The target was small nuclear ribonucleoprotein E.

Target sequence: MSSKQTKQTNLPPINLIFKFLQQSSVVTIWLYEQTQSRIQGKIRGFDEFMNIVIDDAVELSNGKKSELGRILLKGDNITLISSLDV

Starting nanobody, numbered sequentially along the chain: QVQLVESVGGLVQPGDSLRLSCAASGPTFSISSMAWFRQVPGKEREFVSHIFRSGRPFYADSVEGRFTISRDSAKRTVYLQMNTLAPEDTAAYYCAATLRRRLNWLEPEAFDSWGQGTLVTVSS

Predicted starting complex, target first:
């Protein structure tokens, strides 16, 4: 299997988020104004405003990994969503 | 309290089409979104399709390309057009609605109101 990181404008297509959810993909999410940090986990749910629930979430920042559990990310803070296995 | 009533289902042949409707009554202006689920005896309810208030639809992979969800806000009705029906589509179909914006709308627990269910049988 080969996968490629999907580039995002300011808001990812909601259909791609739906596909990630259905496939139980592990996604990587970059947040607005946060350099050198990202969130990884599985999408559990979302709404039409791109608010996203992430399960088994971990924060990767400056070589440090922090387990966050289940979190809600507000859509206006998200800059990029990618999957390692799509 | 929102009440949901599905149309009568039916017995059809493989390849046939069938259109289900779900009429909502009560304080329907508060409905955030509506969905269709289906259930085969002995299994959990399975997500089929969802439509947000904006009209944006989503479909389970097993029905995408064959089923279409739509709504008529004037009549407070949601429809499920089912084309190219196959025996694996045989199930009880349920209309559901939620009054709150829910992020877990692929799960039955997200919905506040349910129809009584209507049987669709696809036989050869």
């Amino acid at each position: 299997m080969s996968s490629k990181q999907t580039k995002q404008t300011n808001l990812p297509p909601i259909n791609l988020i739906f596909k990630f959810l259905q496939q139980s993909s592990v996604v990587t999410i970059w947040l607005y104004e946060q350099t050198q940090s990202r969130i990884q986990g599985k999408i559990r749910g979302f709404d039409e405003f791109m608010n996203i629930v992430i399960d088994d979430a971990v924060e990767l920042s400056n070589g440090k990994k922090s387990e966050l559990g289940r979190i809600l990310l507000k859509g206006d803070n998200i800059t990029l969503i990618s999957s390692l296995d799509v | 309290q929102v009440q949901l009533v599905e149309s009568v289902g039916g017995l059809v042949q493989p390849g046939d089409s069938l259109r289900l409707s779900c009429a909502a009554s009560g304080p329907t202006f508060s409905i955030s979104s509506m969905a269709w689920f289906r259930q085969v005896p002995g299994k959990e309810r399975e997500f089929v399709s969802h439509i947000f208030r904006s009209g944006r639809p989503f479909y389970a992979d097993s029905v995408e390309g064959r089923f279409t969800i739509s709504r008529d806000s004037a009549k407070r009705t949601v429809y499920l057009q089912m084309n190219t029906l196959a025996p694996e589509d045989t199930a009880a179909y349920y209309c559901a609605a939620t009054l709150r914006r829910r992020l877990n709308w692929l799960e039955p627990e997200a919905f506040d109101s349910w129809g009584q269910g209507t049987l669709v049988t696809v036989s050869s």

All structures and binding outcomes described here were computed rather than measured.

## Variant 1: F52L/F58Y/Y59F

In the binder's CDR2, Phe52 rested against target Asp47 and Glu48, Phe58 met Ile14, Phe18 and Phe46, and Tyr59 grazed Phe18 and Gln22. F52L/F58Y/Y59F was flagged as probably binding far more loosely than the parent sequence. No reliable pose emerged, and no single edit could be blamed.

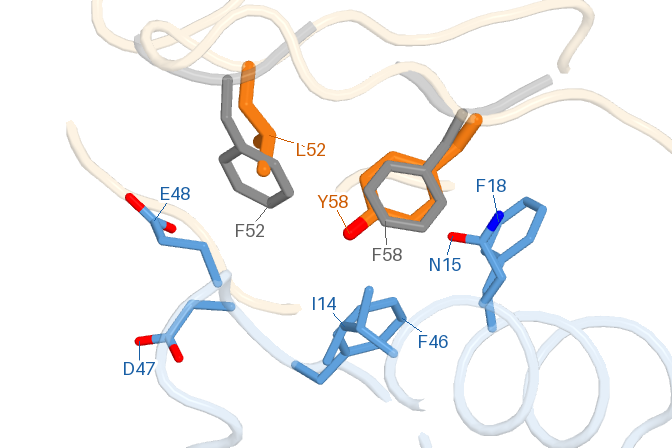
F58Y and F52L near target Ile14, Phe18, Phe46, Asp47 and Glu48, with old side chains gray, new ones orange and target residues blue. Here and below, any dashes link polar atoms that lie close in one sampled model; the text goes by what most predictions agree on, which may be fewer bonds.

## Variant 2: L106F

Leu106, in the binder's CDR3, touched Phe18 and Leu21 on a target helix. The model suggested that L106F raised affinity. The ring kept those partners and reached target Gly45, plausibly covering this hydrophobic patch more fully. The edit joined the parent sequence.

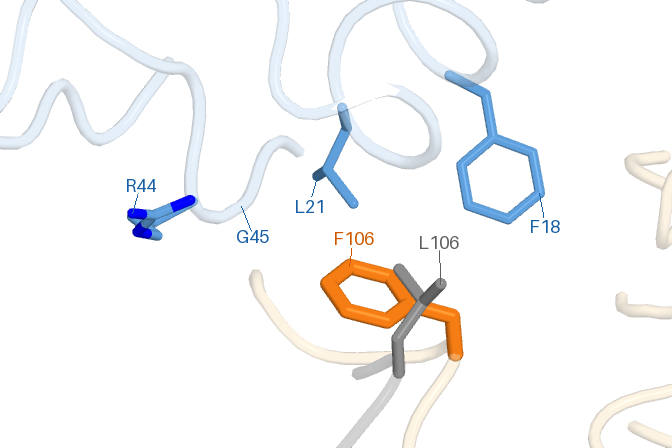
L106F with target Phe18, Leu21, Arg44 and Gly45.

## Variant 3: F52S/R56M

Consider F52S/R56M, which replaced the binder's ring beside target Asp47 and Glu48 and its arginine against Ile14. Predicted binding worsened. Met56 still met Ile14, while Ser52 traded the ring's packing for a hydrogen bond to Glu48, perhaps a poor exchange.

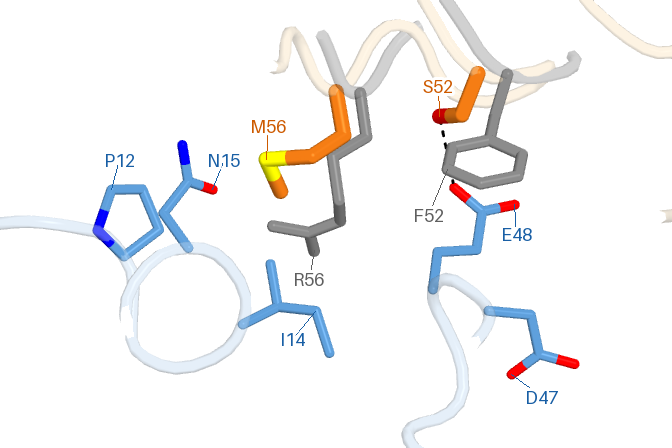
R56M and F52S with target Ile14, Asp47 and Glu48.

## Variant 4: R56L/F58D/L103G

Binder Arg56 touched target Ile14, and Phe58 met Ile14, Asn15, Phe18 and Phe46. CDR3's Leu103 lay along target Gly45, Phe46, Asp47 and Asn51, with a backbone hydrogen bond to Phe46. R56L/F58D/L103G came out as probably far looser, with no dependable pose. Putting charge on a hydrophobic patch and removing the leucine side chain could both have hurt.

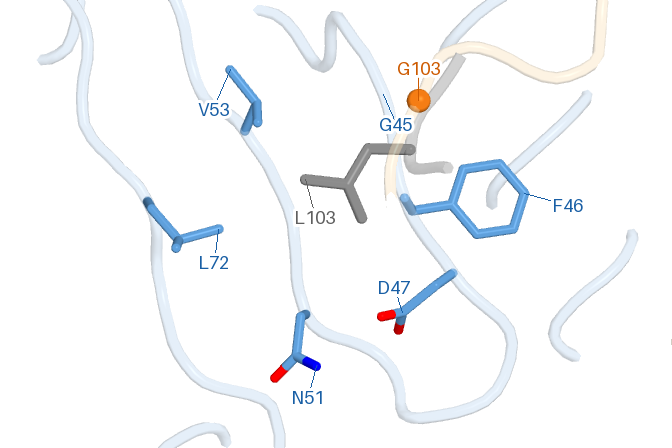
L103G overlaid on the parent's pose, near target Gly45, Phe46, Asp47 and Asn51.

## Variant 5: F52Y/F106D

Binder Phe52 bordered target Asp47 and Glu48, while Phe106 covered Phe18, Leu21 and Gly45. The model put affinity far lower for F52Y/F106D and could not place it confidently. Burying aspartate against nonpolar residues was a likely cost, though the tyrosine may have contributed.

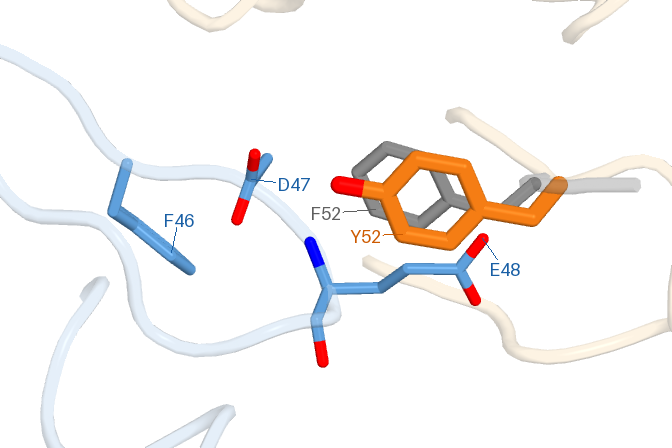
F52Y overlaid on the parent's pose, near target Phe46, Asp47 and Glu48.

## Variant 6: R56N/L103D

Take R56N/L103D, which altered the binder's contact with target Ile14 and its leucine along the Gly45–Asp47 strand. Binding was predicted to weaken. Asn56 only brushed Ile14. Asp103 kept the backbone bond to target Phe46 but lost Asp47 and Asn51, possibly because the two aspartates repelled each other.

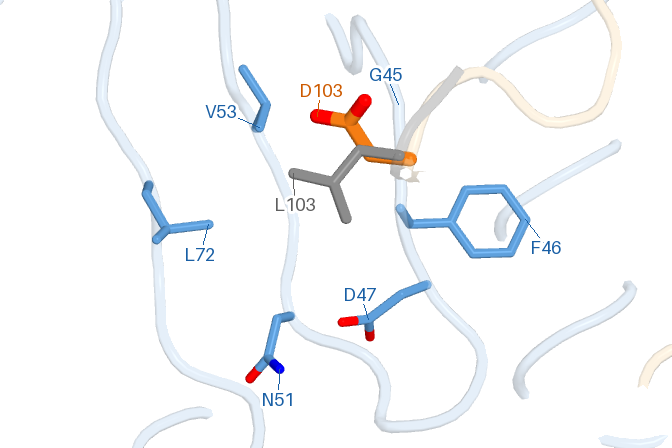
L103D with target Gly45, Phe46, Asp47 and Asn51.

## Variant 7: S54Q/Y59P

In CDR2, binder Ser54 hydrogen-bonded to target Glu48, and Tyr59 skimmed Phe18. S54Q/Y59P was flagged as probably much looser. Gln54 lost the hydrogen bond, and Pro59 made only glancing contacts. Glutamine may have been too long, or proline may have strained the backbone.

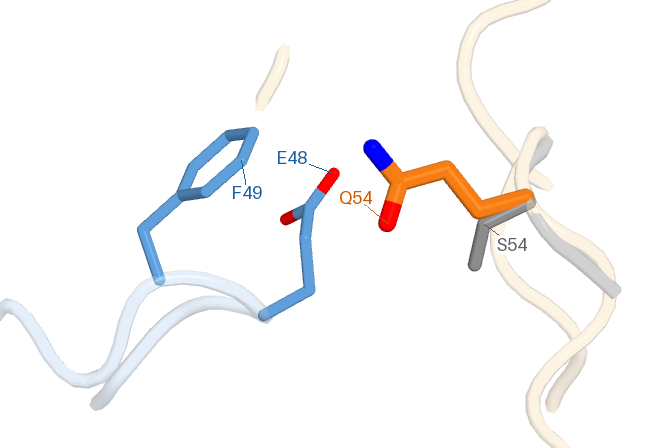
S54Q near target Glu48 and Phe49, with the old binder overlaid on the new pose.

## Variant 8: F52S

F52S alone removed the binder's ring from target Asp47 and Glu48. The model suggested lower affinity. Ser52 again hydrogen-bonded to Glu48, which apparently could not repay the lost packing. This edit could therefore account for variant 3's decline without R56M.

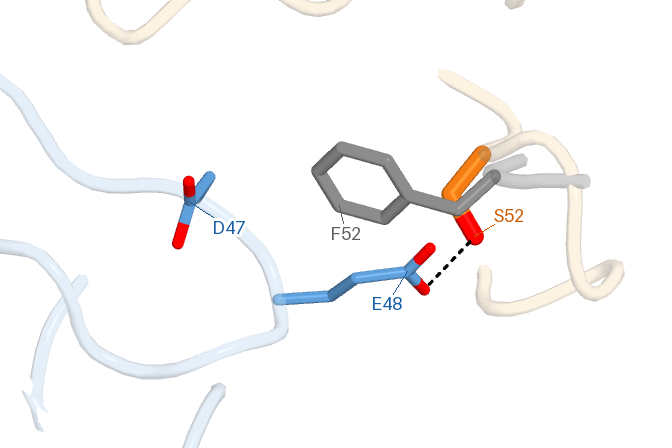
F52S with target Asp47 and Glu48.

## Variant 9: L103F/N104L/W105T

Consider L103F/N104L/W105T, in CDR3. Binder Leu103 held the backbone bond to target Phe46, Asn104 had no steady partner, and Trp105 touched Phe18 and Phe46 while hydrogen-bonding to the latter's backbone. Predicted binding improved, and the variant became the parent sequence.

The loop appeared to shift register. Leu104 took over both the backbone bond and the packing against target Phe18 and Phe46. Phe103 met Phe46, Asp47, Val53 and Leu72, and Thr105 hydrogen-bonded to the Arg44 backbone. Elsewhere, binder Asp61 gained a hydrogen bond to target Gln22, while binder Glu64 lost a salt bridge to Lys19. Broader hydrophobic coverage may have helped, but the credit belonged to the edits jointly.

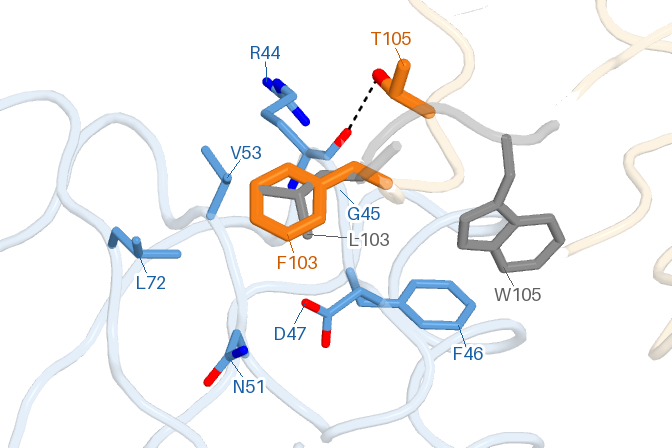
L103F and W105T with target Arg44, Phe46, Asp47, Val53 and Leu72.

## Variant 10: L104G/F106L

Binder Leu104 now sat against target Phe18 and Phe46, and Phe106 against Phe18, Leu21 and Gln22. L104G/F106L registered as probably far looser, without a trustworthy pose. Both edits removed hydrophobic bulk, and glycine may also have made the loop too flexible.

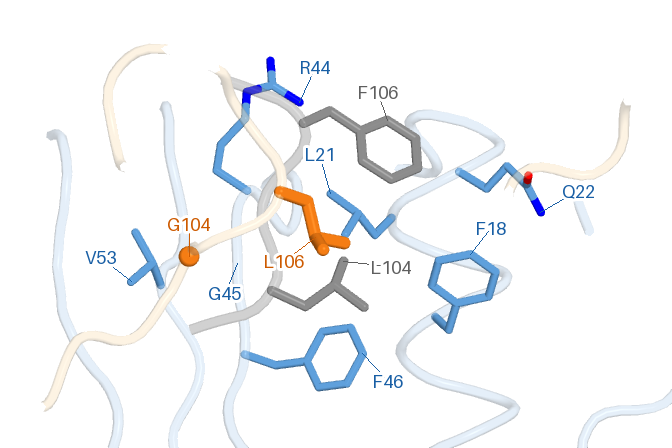
F106L and L104G overlaid on the parent's pose, near target Phe18, Leu21, Gln22 and Phe46.

## Variant 11: R56W/L104V/F106L

Binder Arg56 only grazed target Ile14 and Glu48, while Leu104 and Phe106 flanked Phe18. The model left affinity far lower with R56W/L104V/F106L. Trp56 gained contacts with target Pro12, Ile14 and Asn15, and Leu106 kept the old ring's partners. Val104 retained the backbone bond but lost its packing against Phe18 and Phe46, making its shorter reach a plausible, unisolated cause.

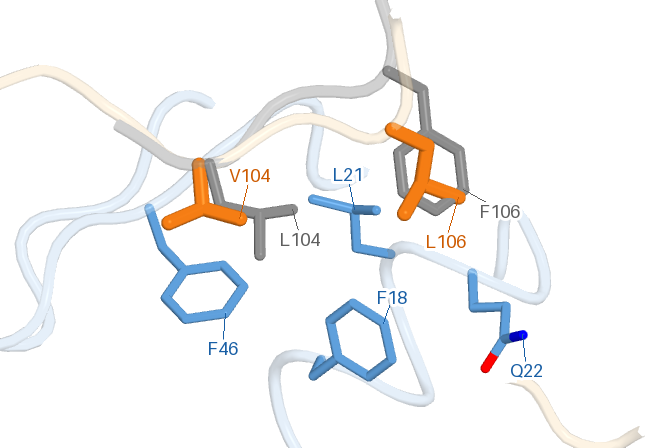
L104V and F106L with target Phe18, Leu21, Gln22 and Phe46.

## Variant 12: R102Y

Next came R102Y, at a CDR3 arginine that leaned on target Phe49. It tended to worsen predicted binding. Tyr102 left Phe49 and merely brushed Phe46 and Asp47, and binder Glu107 lost its packing against target Arg44. The rigid ring may have fitted poorly here.

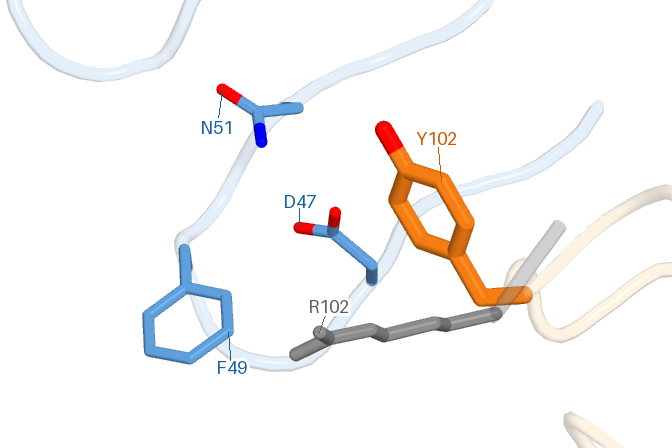
R102Y with target Asp47, Phe49 and Asn51.

## Variant 13: F52L

Binder Phe52 by now touched target Phe46 as well as Asp47 and Glu48. F52L was flagged as probably far looser, and its pose was uncertain. Hydrophobicity alone seemed insufficient, suggesting that the flat ring mattered. The same edit may have contributed to variant 1's drop.

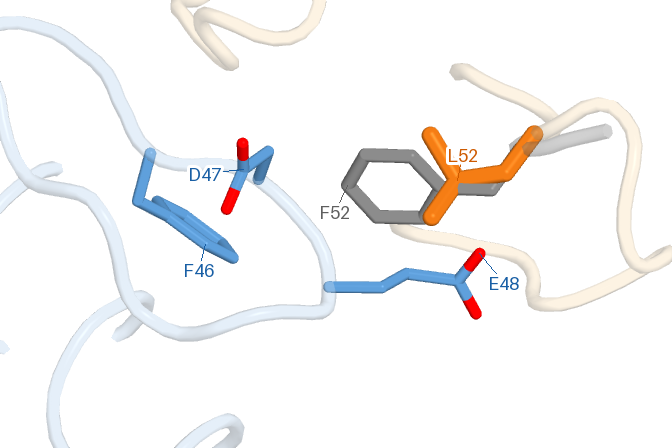
F52L overlaid on the parent's pose, near target Phe46, Asp47 and Glu48.

## Variant 14: Y59T/R102D

Binder Tyr59 lightly touched target Phe18 and Gln22, and Arg102 rested on Phe49. The model suggested that Y59T/R102D raised affinity, and both edits were carried forward. The contacts did not explain why. Thr59 just skimmed Phe18, Asp102 sat near the like-charged target Glu48, and binder Phe103 gained Gly45 but lost Leu72.

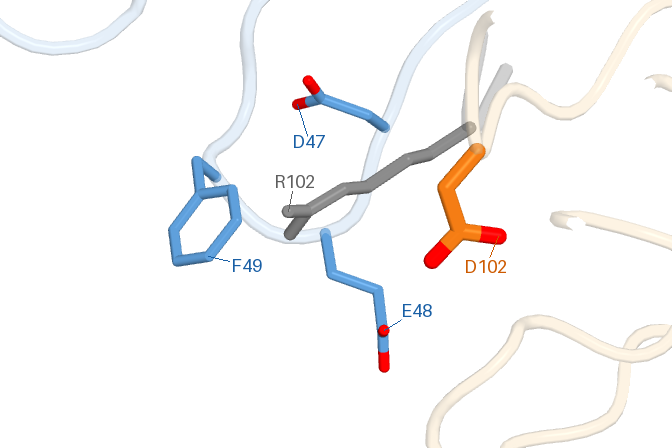
R102D with target Asp47, Glu48 and Phe49.

## Variant 15: L104F/F106L

Consider L104F/F106L, which swapped the binder's leucine against target Phe18 and Phe46 with its ring against Phe18, Leu21 and Gln22. Predicted binding fell. Phe104 kept the old contacts and added Leu21, but Leu106 held only Leu21. The ring's placement seemed to matter, since the overall composition was unchanged.

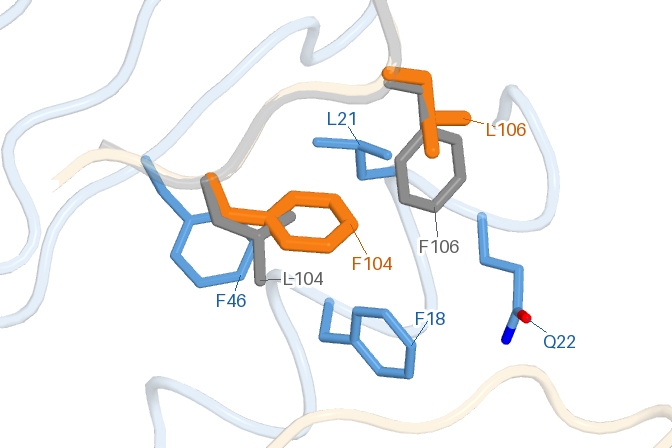
L104F and F106L with target Phe18, Leu21, Gln22 and Phe46.

## Variant 16: F52V/F106M

Binder Phe52 lay against target Phe46, Asp47 and Glu48, and Phe106 against Phe18, Leu21 and Gln22. F52V/F106M came out as probably far looser. Val52 only grazed Glu48, and Met106 lost Phe18. The drop likely reflected reduced packing at one or both sites.

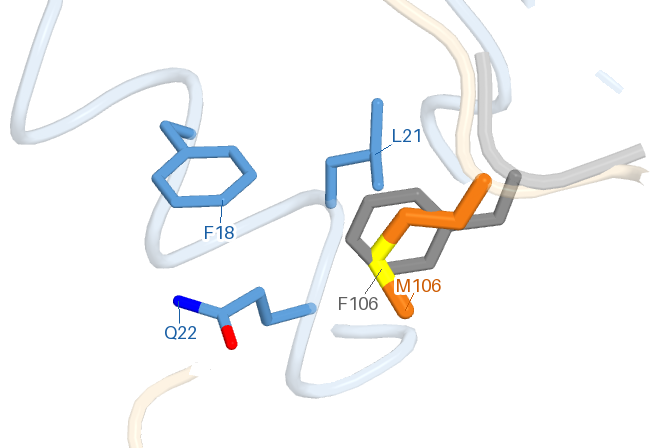
F106M with target Phe18, Leu21 and Gln22.

## What the predictions favored

The best design was variant 14, which carried Y59T/R102D/L103F/N104L/W105T/L106F. It had a confidently modelled interface and was predicted to bind far better than the starting nanobody.

Final sequence: QVQLVESVGGLVQPGDSLRLSCAASGPTFSISSMAWFRQVPGKEREFVSHIFRSGRPFTADSVEGRFTISRDSAKRTVYLQMNTLAPEDTAAYYCAATLRRDFLTFEPEAFDSWGQGTLVTVSS

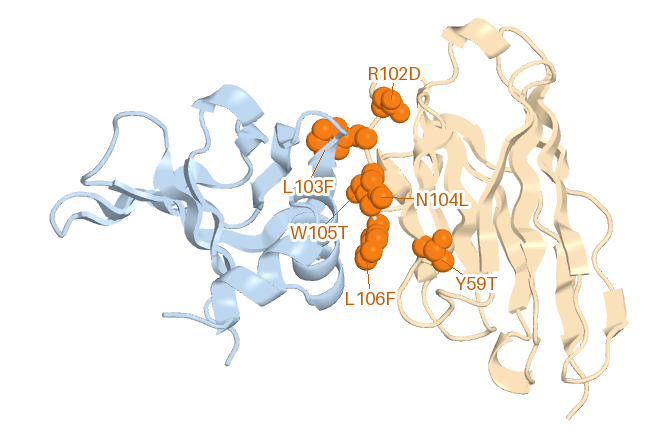
The final complex, with the target pale blue, the binder pale orange and side chains that differ from the start as orange spheres.

The predictions favored hydrophobic coverage of target Phe18, Leu21 and Phe46, supplied by binder Phe47, Phe58, Leu104 and Phe106. They also favored phenylalanine at binder position 52, against target Phe46, Asp47 and Glu48. Single edits directly supported the rings at 52 and 106, whereas Phe103, reaching target Val53, was favored only as part of a joint CDR3 change.

Polar contacts accompanied this core. Binder Leu104 and Thr105 hydrogen-bonded to the backbone of target Phe46 and Arg44, Ser54 bonded to Glu48 and Asp61 to Gln22, and Glu107 formed a salt bridge with Arg70.

The predictions argued against smaller side chains at binder position 52 and against tyrosine at 102. Less directly, through combined edits, they disfavored shrinking 104 or 106, placing aspartate at 58, 103 or 106, and pairing glutamine at 54 with proline at 59.